# Antibody Fv design against a Halobacterial output domain-containing protein

The target is a bacterial Halobacterial output domain-containing protein: MEPKFEKDVKYRLTREVDACVVDGQNCVLQNDIDLNAETVLTFVEANEDGFVFSNEEGTNYRLHADDIDAVEEA

The starting Fv, numbered sequentially along each chain: VH: QVQLVQSGAEVKKPGSSVKVSCKASGGNFRYFAISWVRQAPGQGLEWMGGIRPKRGETNYAQKFQGRVTITADESTSTAYMELSSLRSEDTAVYYCARLNRWYKTFDFWGQGTLVTVSS VL: DIVMTQSPDSLAVSLGERATINCKSSQSVLLSKVNVNFLAWYQQKPGQPPKLLIYWASNRASGVPDRFSGSGSGTDFTLTISSLQAEDVAVYYCQQSVSKPWTFGQGTKVEIK

The two are predicted to dock like this:
Amino acid sequence: MEPKFEKDVKYRLTREVDACVVDGQNCVLQNDIDLNAETVLTFVEANEDGFVFSNEEGTNYRLHADDIDAVEEA
Amino acid sequence: QVQLVQSGAEVKKPGSSVKVSCKASGGNFRYFAISWVRQAPGQGLEWMGGIRPKRGETNYAQKFQGRVTITADESTSTAYMELSSLRSEDTAVYYCARLNRWYKTFDFWGQGTLVTVSS
Amino acid sequence: DIVMTQSPDSLAVSLGERATINCKSSQSVLLSKVNVNFLAWYQQKPGQPPKLLIYWASNRASGVPDRFSGSGSGTDFTLTISSLQAEDVAVYYCQQSVSKPWTFGQGTKVEIK
Repeated sequence: MEPKFEKDVKYRLTREVDACVVDGQNCVLQNDIDLNAETVLTFVEANEDGFVFSNEEGTNYRLHADDIDAVEEA
Repeated sequence: QVQLVQSGAEVKKPGSSVKVSCKASGGNFRYFAISWVRQAPGQGLEWMGGIRPKRGETNYAQKFQGRVTITADESTSTAYMELSSLRSEDTAVYYCARLNRWYKTFDFWGQGTLVTVSS
Repeated sequence: DIVMTQSPDSLAVSLGERATINCKSSQSVLLSKVNVNFLAWYQQKPGQPPKLLIYWASNRASGVPDRFSGSGSGTDFTLTISSLQAEDVAVYYCQQSVSKPWTFGQGTKVEIK
């Protein structure tokens, strides 16, 4: 799967979305985490369960495919 | 496991309204996405619209815009679909279904509610 | 609206034989931003709601037997039942979720010959 998101590029949320927090092995650590509009994230990877982005603290969020239209280049 | 249980069958006259309920269990209803899909007798499936209980965000197929209202009540974990100005061609089984937002597929369905519109 | 057209409308297949159902969309169901075909297959038995079989064109949903497989990309998709069983008698629907309103094919009825 080859998304148009670029690794290590910053993106911005155009609306509030919810996500899962995942570890480095893509295992879910926490469900149903709200991320506010204007949150800036860095693309990490696409995998068979979705699209992983990180914040400045290194927290990995996996976004729903249903919310990818809310992700724009920052 | 997620379960969706719908209200019982209804018989309605043309021009009236019907409101079908869909009670969810087995998950965090606030974060669900619930759609309504209908099926006329002997026919295929037609998506009508959906709701996110979180903030009540709705979307409707243009065909039903102005006639359908979808709502959700977090306190009872229940979604509702109301269809107004009923016509005989609205006779159908109405399903609620949960959208799996990871894959954008309907992974759990209610049992269906038959709505019959006849004079 | 994206029109989903299935073929055939019905087919009869002997037990243990292969059943093949085709689905064609009027527009691509590939969302290029994520490179995913938002195409699902559902099975519906009489008096029951639909049941999800395949997501993203080719992935089997949990609990679905491996005799069910999906393939295709863009506008042309196939559901294959490699060895038809008696419990597979049903109507099968393809469905796109790339563009609202989300639309279903007209259905394909599968029967035992």

All structures and binding outcomes here are model predictions, not measurements.

## Heavy-chain Y31R

The heavy-chain Y31R mutant is a much poorer predicted binder than the starting design. Y31, in CDR-H1, rests against target D18 and D32. Arginine looks a natural partner for these carboxylates, but the model cannot place the mutant reliably, so no new contacts explain the result. The tyrosine stays.

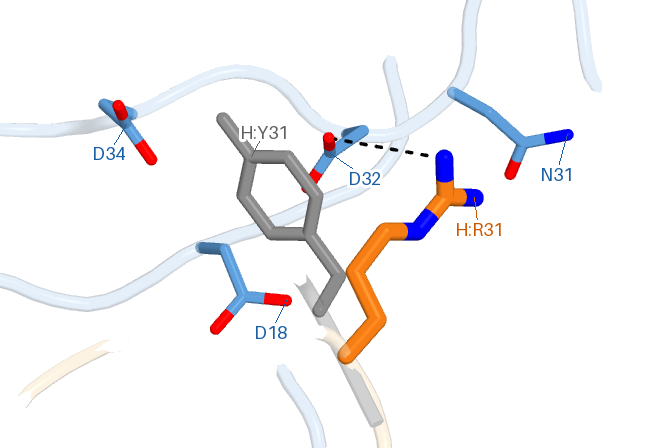
Heavy-chain Y31R near target D18, N31, D32 and D34, with the old side chain gray, the new one orange and the target's residues blue. These views use one predicted model apiece and draw its polar contacts as dashes; the description keeps to bonds found in a majority of the models.

## Heavy-chain N28S

With heavy-chain N28S, predicted affinity decreases. N28, also in CDR-H1, only grazes target D32, and the mutant has no dependable pose. So marginal a contact hardly accounts for the loss.

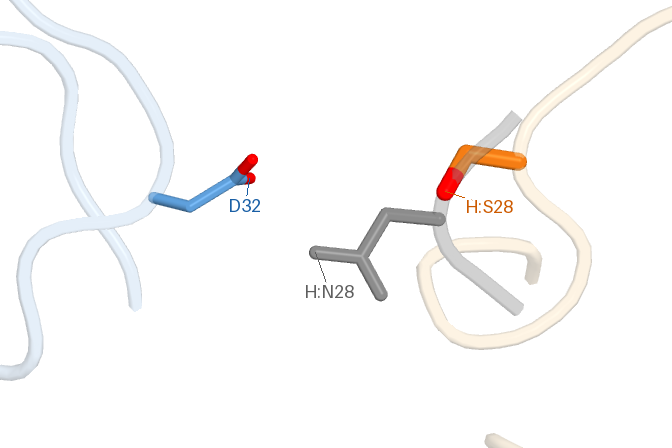
Heavy-chain N28S near target D32.

## Heavy-chain R55Y

Heavy-chain R55Y is computed to be favorable. In CDR-H2, the arginine's salt bridge to target E16 becomes a hydrogen bond from tyrosine, so this loop glutamate apparently accepts a neutral partner. Heavy-chain N28 also gains a hydrogen bond to target D32, while light-chain K33 loses its packing against target I68, and the benefit may not be purely local. This becomes the best design so far.

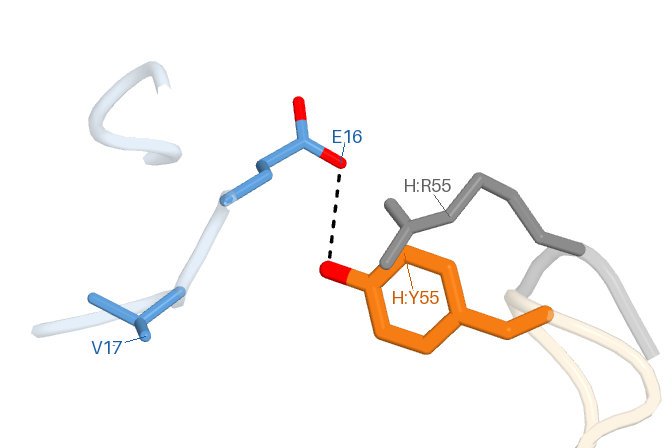
Heavy-chain R55Y beside target E16 and V17.

## Light-chain K33D

Light-chain K33D underperforms badly in silico. K33, in CDR-L1, lies against target F5 and hydrogen-bonds to the backbone of I68 and V71. Aspartate is shorter and cannot donate to backbone carbonyls, which may be why the mutant finds no convincing pose.

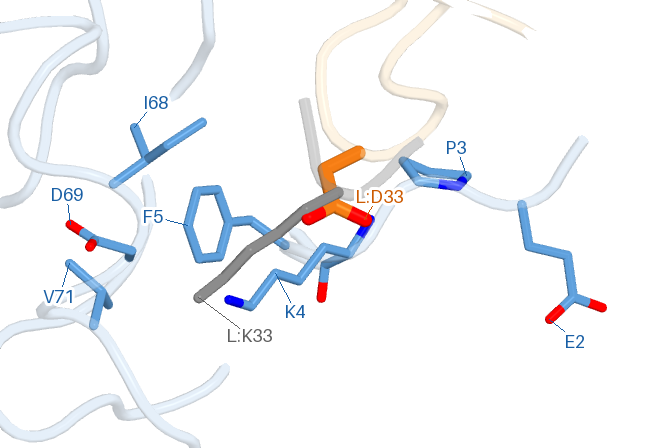
Light-chain K33D near target residues including F5, I68 and V71.

## Heavy-chain Y103K

The predicted effect of heavy-chain Y103K is strongly negative. Y103, in CDR-H3, both leans on target D49 and hydrogen-bonds to it. Lysine makes a salt bridge to the same residue, but the packing goes. I infer that the ring offers something here that an exposed ion pair cannot replace.

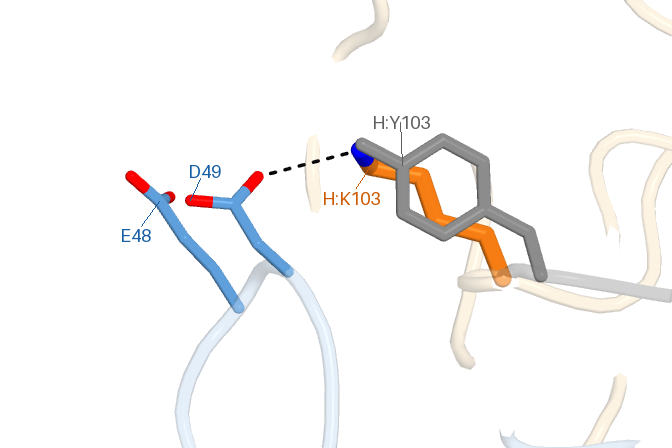
Heavy-chain Y103K beside target E48 and D49.

## Heavy-chain R101K

Predicted affinity decreases sharply with heavy-chain R101K. This CDR-H3 arginine forms salt bridges with target D18, D66 and D67, lies against H64 and D66, and makes backbone hydrogen bonds with A65 and D66. The lysine mutant cannot be docked with confidence. Charge alone seems insufficient, probably because a broad guanidinium group engages several carboxylates more readily than an amine does.

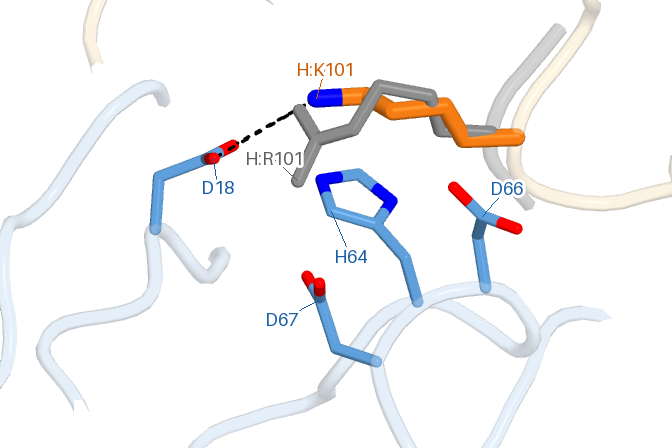
Heavy-chain R101K with target D18, H64, D66 and D67.

## Heavy-chain Y31T and light-chain S32R

Combining heavy-chain Y31T with light-chain S32R gives a poorer predicted binder. In the best design so far, Y31 covers target D18, D32 and D34 and hydrogen-bonds to D34, whereas threonine just brushes D32. In CDR-L1, S32 skims target M1 and K4, and arginine settles against M1.

Heavy-chain R52 and K54 gain salt bridges to target D67 and D32, respectively, but K54 loses E16, and heavy-chain N28 and Y55 lose their hydrogen bonds. Reduced reach at position 31 is a plausible cause, though the two edits cannot be separated.

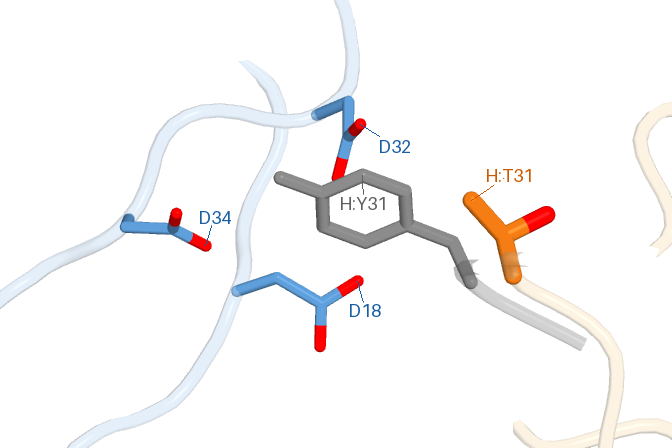
Heavy-chain Y31T near target D18, D32 and D34.

## Heavy-chain Y55R/Y103E

Heavy-chain Y55R/Y103E is computed to be highly unfavorable. It removes the tyrosines that hydrogen-bond to target E16 and D49, and no trustworthy pose emerges. Since Y55R merely restores the starting residue, which supported a defined interface, suspicion falls on glutamate at 103, where D49 would likely repel it.

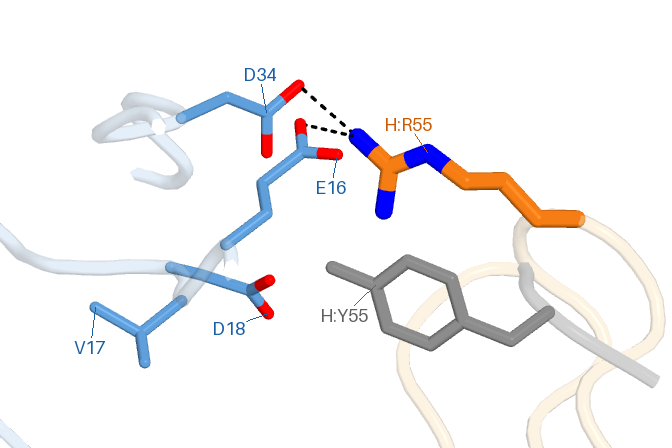
Heavy-chain Y55R near target E16, V17, D18 and D34.

## Heavy-chain Y31V

Heavy-chain Y31V underperforms the best design so far by a wide margin in silico, and its pose is uncertain. Valine is short and nonpolar, so it probably can neither span target D18, D32 and D34 nor replace the tyrosine's hydrogen bond to D34.

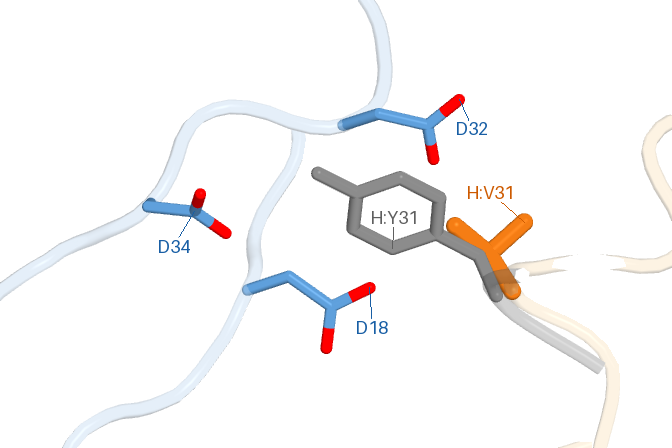
Heavy-chain Y31V near target D18, D32 and D34.

## Heavy-chain Y31R/T105V

With heavy-chain Y31R/T105V, predicted affinity increases greatly. R31 now forms salt bridges with target D18, D32 and D34, the acidic patch that tyrosine covered, and still rests on D32. Position 105, in CDR-H3, makes no persistent target contact as either threonine or valine. Light-chain K33 gains a backbone hydrogen bond with target F5 and packs on I68 again, while heavy-chain N28 loses its bond to D32.

The salt bridges are an attractive explanation, yet Y31R alone was strongly unfavorable in the starting design. The arginine may need Y55, V105 or both, perhaps to position the loops, and these mutants do not tell us which. Both edits are carried forward.

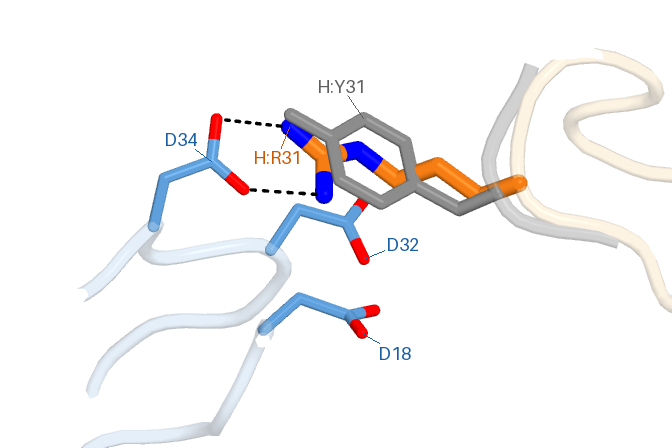
Heavy-chain Y31R with target D18, D32 and D34.

## Heavy-chain K104L

Heavy-chain K104L makes a far poorer predicted binder. Leucine sits against target A65 and D66 just as this CDR-H3 lysine does. Heavy-chain R101 gains a hydrogen bond to target H64, and heavy-chain K54 loses its salt bridge to E16. The local contacts do not explain so large a drop, though losing a positive charge beside D66 may contribute.

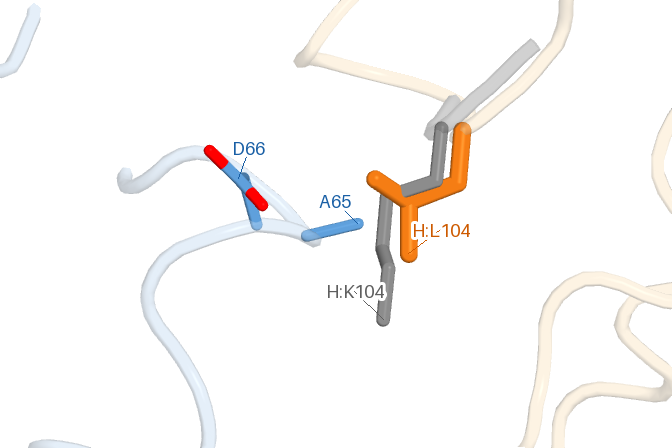
Heavy-chain K104L beside target A65 and D66.

## Heavy-chain K104Y and light-chain W56Y

For heavy-chain K104Y with light-chain W56Y, the predicted effect is severely negative. K104 lies against target A65 and D66, and W56, in CDR-L2, against E48 and F51. The mutant has no reliable placement. The lost charge, the smaller ring or both could be responsible.

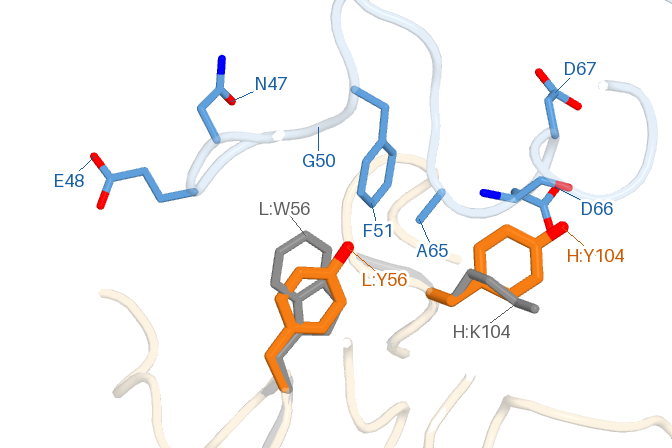
Light-chain W56Y and heavy-chain K104Y, laid onto the earlier design's pose, near target residues including E48, F51, A65 and D66.

## Heavy-chain Y103N and light-chain F38W

Heavy-chain Y103N with light-chain F38W is computed to be very unfavorable, again without a settled pose. Asparagine lacks the ring that Y103 lays against target D49, and tryptophan may crowd the spot where F38, in CDR-L1, meets target A65. The result fits a preference for tyrosine at 103, but neither edit is isolated.

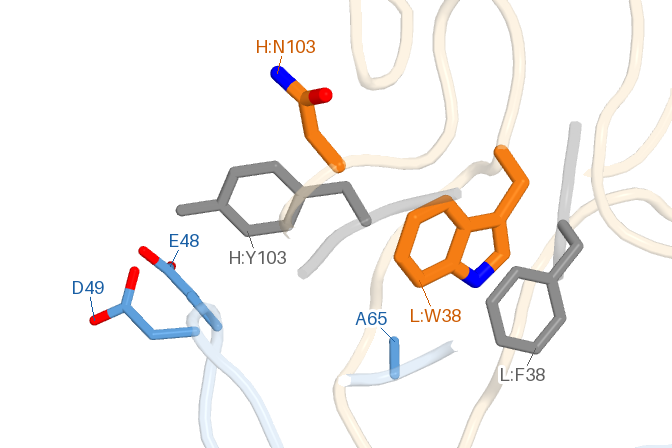
Heavy-chain Y103N and light-chain F38W near target E48, D49 and A65.

## Heavy-chain R101Q

Predicted affinity decreases steeply with heavy-chain R101Q. Glutamine keeps the backbone hydrogen bonds and the packing on target H64 and D66, and it hydrogen-bonds to D66, but the salt bridges to D18, D66 and D67 disappear. The neighbors rearrange: heavy-chain R52 moves from target D18 to D67 and approaches the like-charged target R15, while heavy-chain R31 loses its salt bridge to D32. Taken with R101K, this suggests that the site needs both the charge and the shape of arginine.

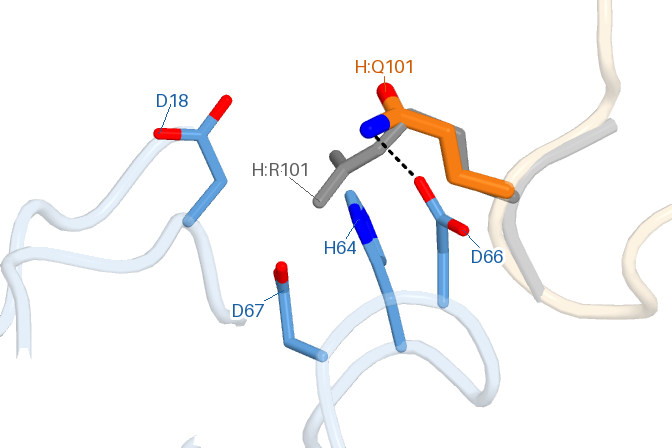
Heavy-chain R101Q with target D18, H64, D66 and D67.

## Light-chain V34P

The light-chain V34P mutant underperforms heavily in silico. V34, in CDR-L1, nestles among target F5, F51 and I68. Proline keeps F51 but otherwise touches F43 and A46, and light-chain S32 and K33 lose their contacts with target M1 and E2, respectively. Proline's constrained backbone probably shifts the loop away from the target's N-terminus.

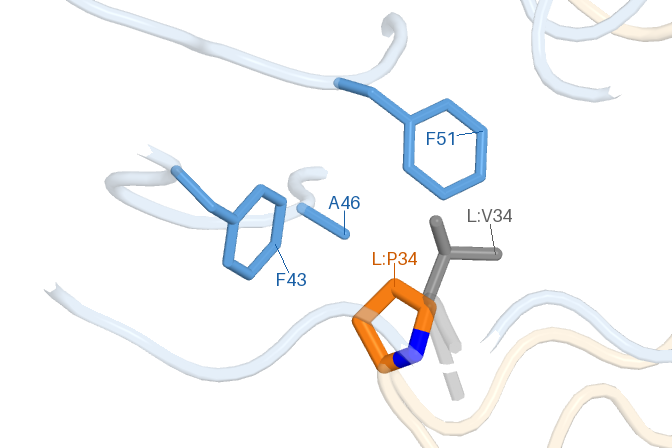
Light-chain V34P with target F43, A46 and F51, the old binder laid onto the new pose.

## Light-chain N59K

Light-chain N59K outperforms the best design so far in silico and is kept. Neither asparagine nor lysine at this CDR-L2 position holds a lasting contact with the target, so the contacts offer no explanation. Longer-range attraction to an acidic target is one possibility.

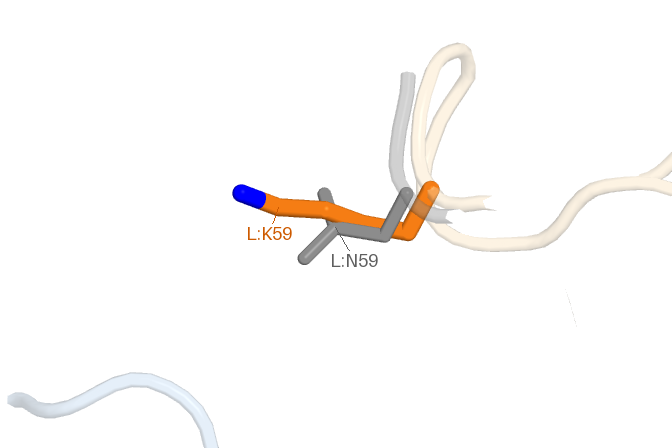
Light-chain N59K, with no target residue close enough to be drawn.

## Light-chain K33N

Light-chain K33N has a large negative predicted effect. By now K33 makes a salt bridge to target E2, packs on F5 and I68, and hydrogen-bonds to the backbone of F5, I68 and V71. Asparagine reaches only the N-terminal stretch, bonding to the backbone of P3 and F5 and touching K4. Light-chain V34 also trades target I68 for A46. Lysine's length and charge appear to tie the N-terminus and the I68 region to the same binder loop.

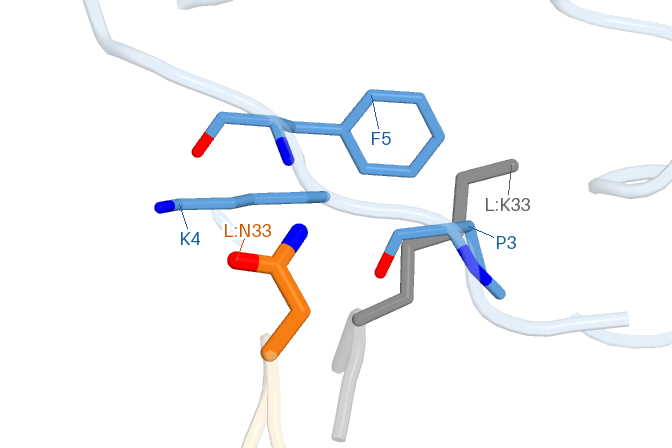
Light-chain K33N with target P3, K4 and F5, the old binder laid onto the new pose.

## Heavy-chain Y55H and light-chain K33E

Pairing heavy-chain Y55H with light-chain K33E yields a much poorer predicted binder. Histidine keeps the hydrogen bond to target E16 but not the packing that tyrosine now makes there. Glutamate contacts target K4 and F5 and gives up E2, I68 and V71. Light-chain K59 gains a salt bridge to target E48, which does not rescue the mutant. The other substitutions at 33 make K33E the likelier cause, although Y55H is not tested alone.

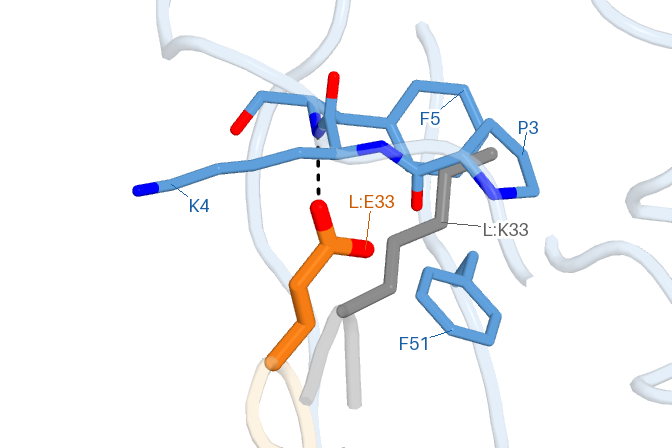
Light-chain K33E with target P3, K4, F5 and F51, the old binder laid onto the new pose.

## The final design

The best design overall carries heavy-chain Y31R/R55Y/T105V and light-chain N59K. It is a far better predicted binder than the starting design, and its interface is modelled with confidence.

Its sequence: VH: QVQLVQSGAEVKKPGSSVKVSCKASGGNFRRFAISWVRQAPGQGLEWMGGIRPKYGETNYAQKFQGRVTITADESTSTAYMELSSLRSEDTAVYYCARLNRWYKVFDFWGQGTLVTVSS VL: DIVMTQSPDSLAVSLGERATINCKSSQSVLLSKVNVNFLAWYQQKPGQPPKLLIYWASKRASGVPDRFSGSGSGTDFTLTISSLQAEDVAVYYCQQSVSKPWTFGQGTKVEIK

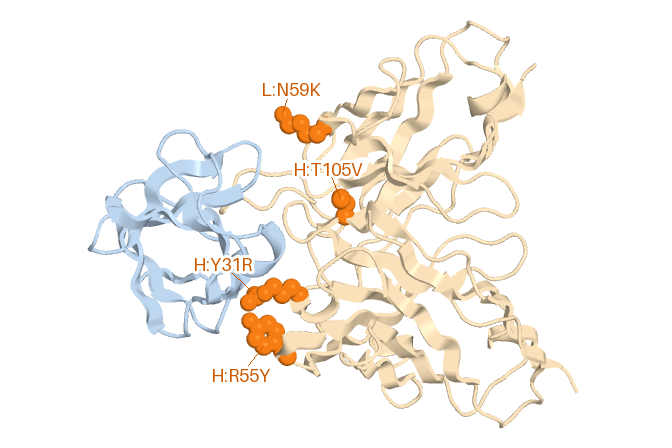
The final complex, with the target pale blue, the binder pale orange and the side chains that differ from the start as orange spheres.

## What this target wants from a binder

The predictions favor long, basic heavy-chain side chains facing the target's acidic surface. Position 101 wants arginine, linking D18 on a strand to D66 and D67 on a short helix. R31 serves D18, D32 and D34, though it is favorable only in the company of Y55 and V105. R52 and K54 add salt bridges, and lysine is preferred at 104, beside A65 and D66.

Positive charge is not favored everywhere. Tyrosine does better than arginine at heavy-chain 55, facing target E16, and better than lysine at heavy-chain 103, facing D49. Heavy-chain W102, never varied, lies across target C20, R62, L63 and H64.

On the light chain, the predictions favor lysine at 33 to reach target E2 and the backbone of I68 and V71, and valine at 34 against F5, F51 and I68, with F38 resting on A65. Lysine at 59 helps without a stable contact.

They disfavor short residues at heavy-chain 31, acidic or short residues at light-chain 33, proline at light-chain 34, and even a conservative replacement of heavy-chain R101.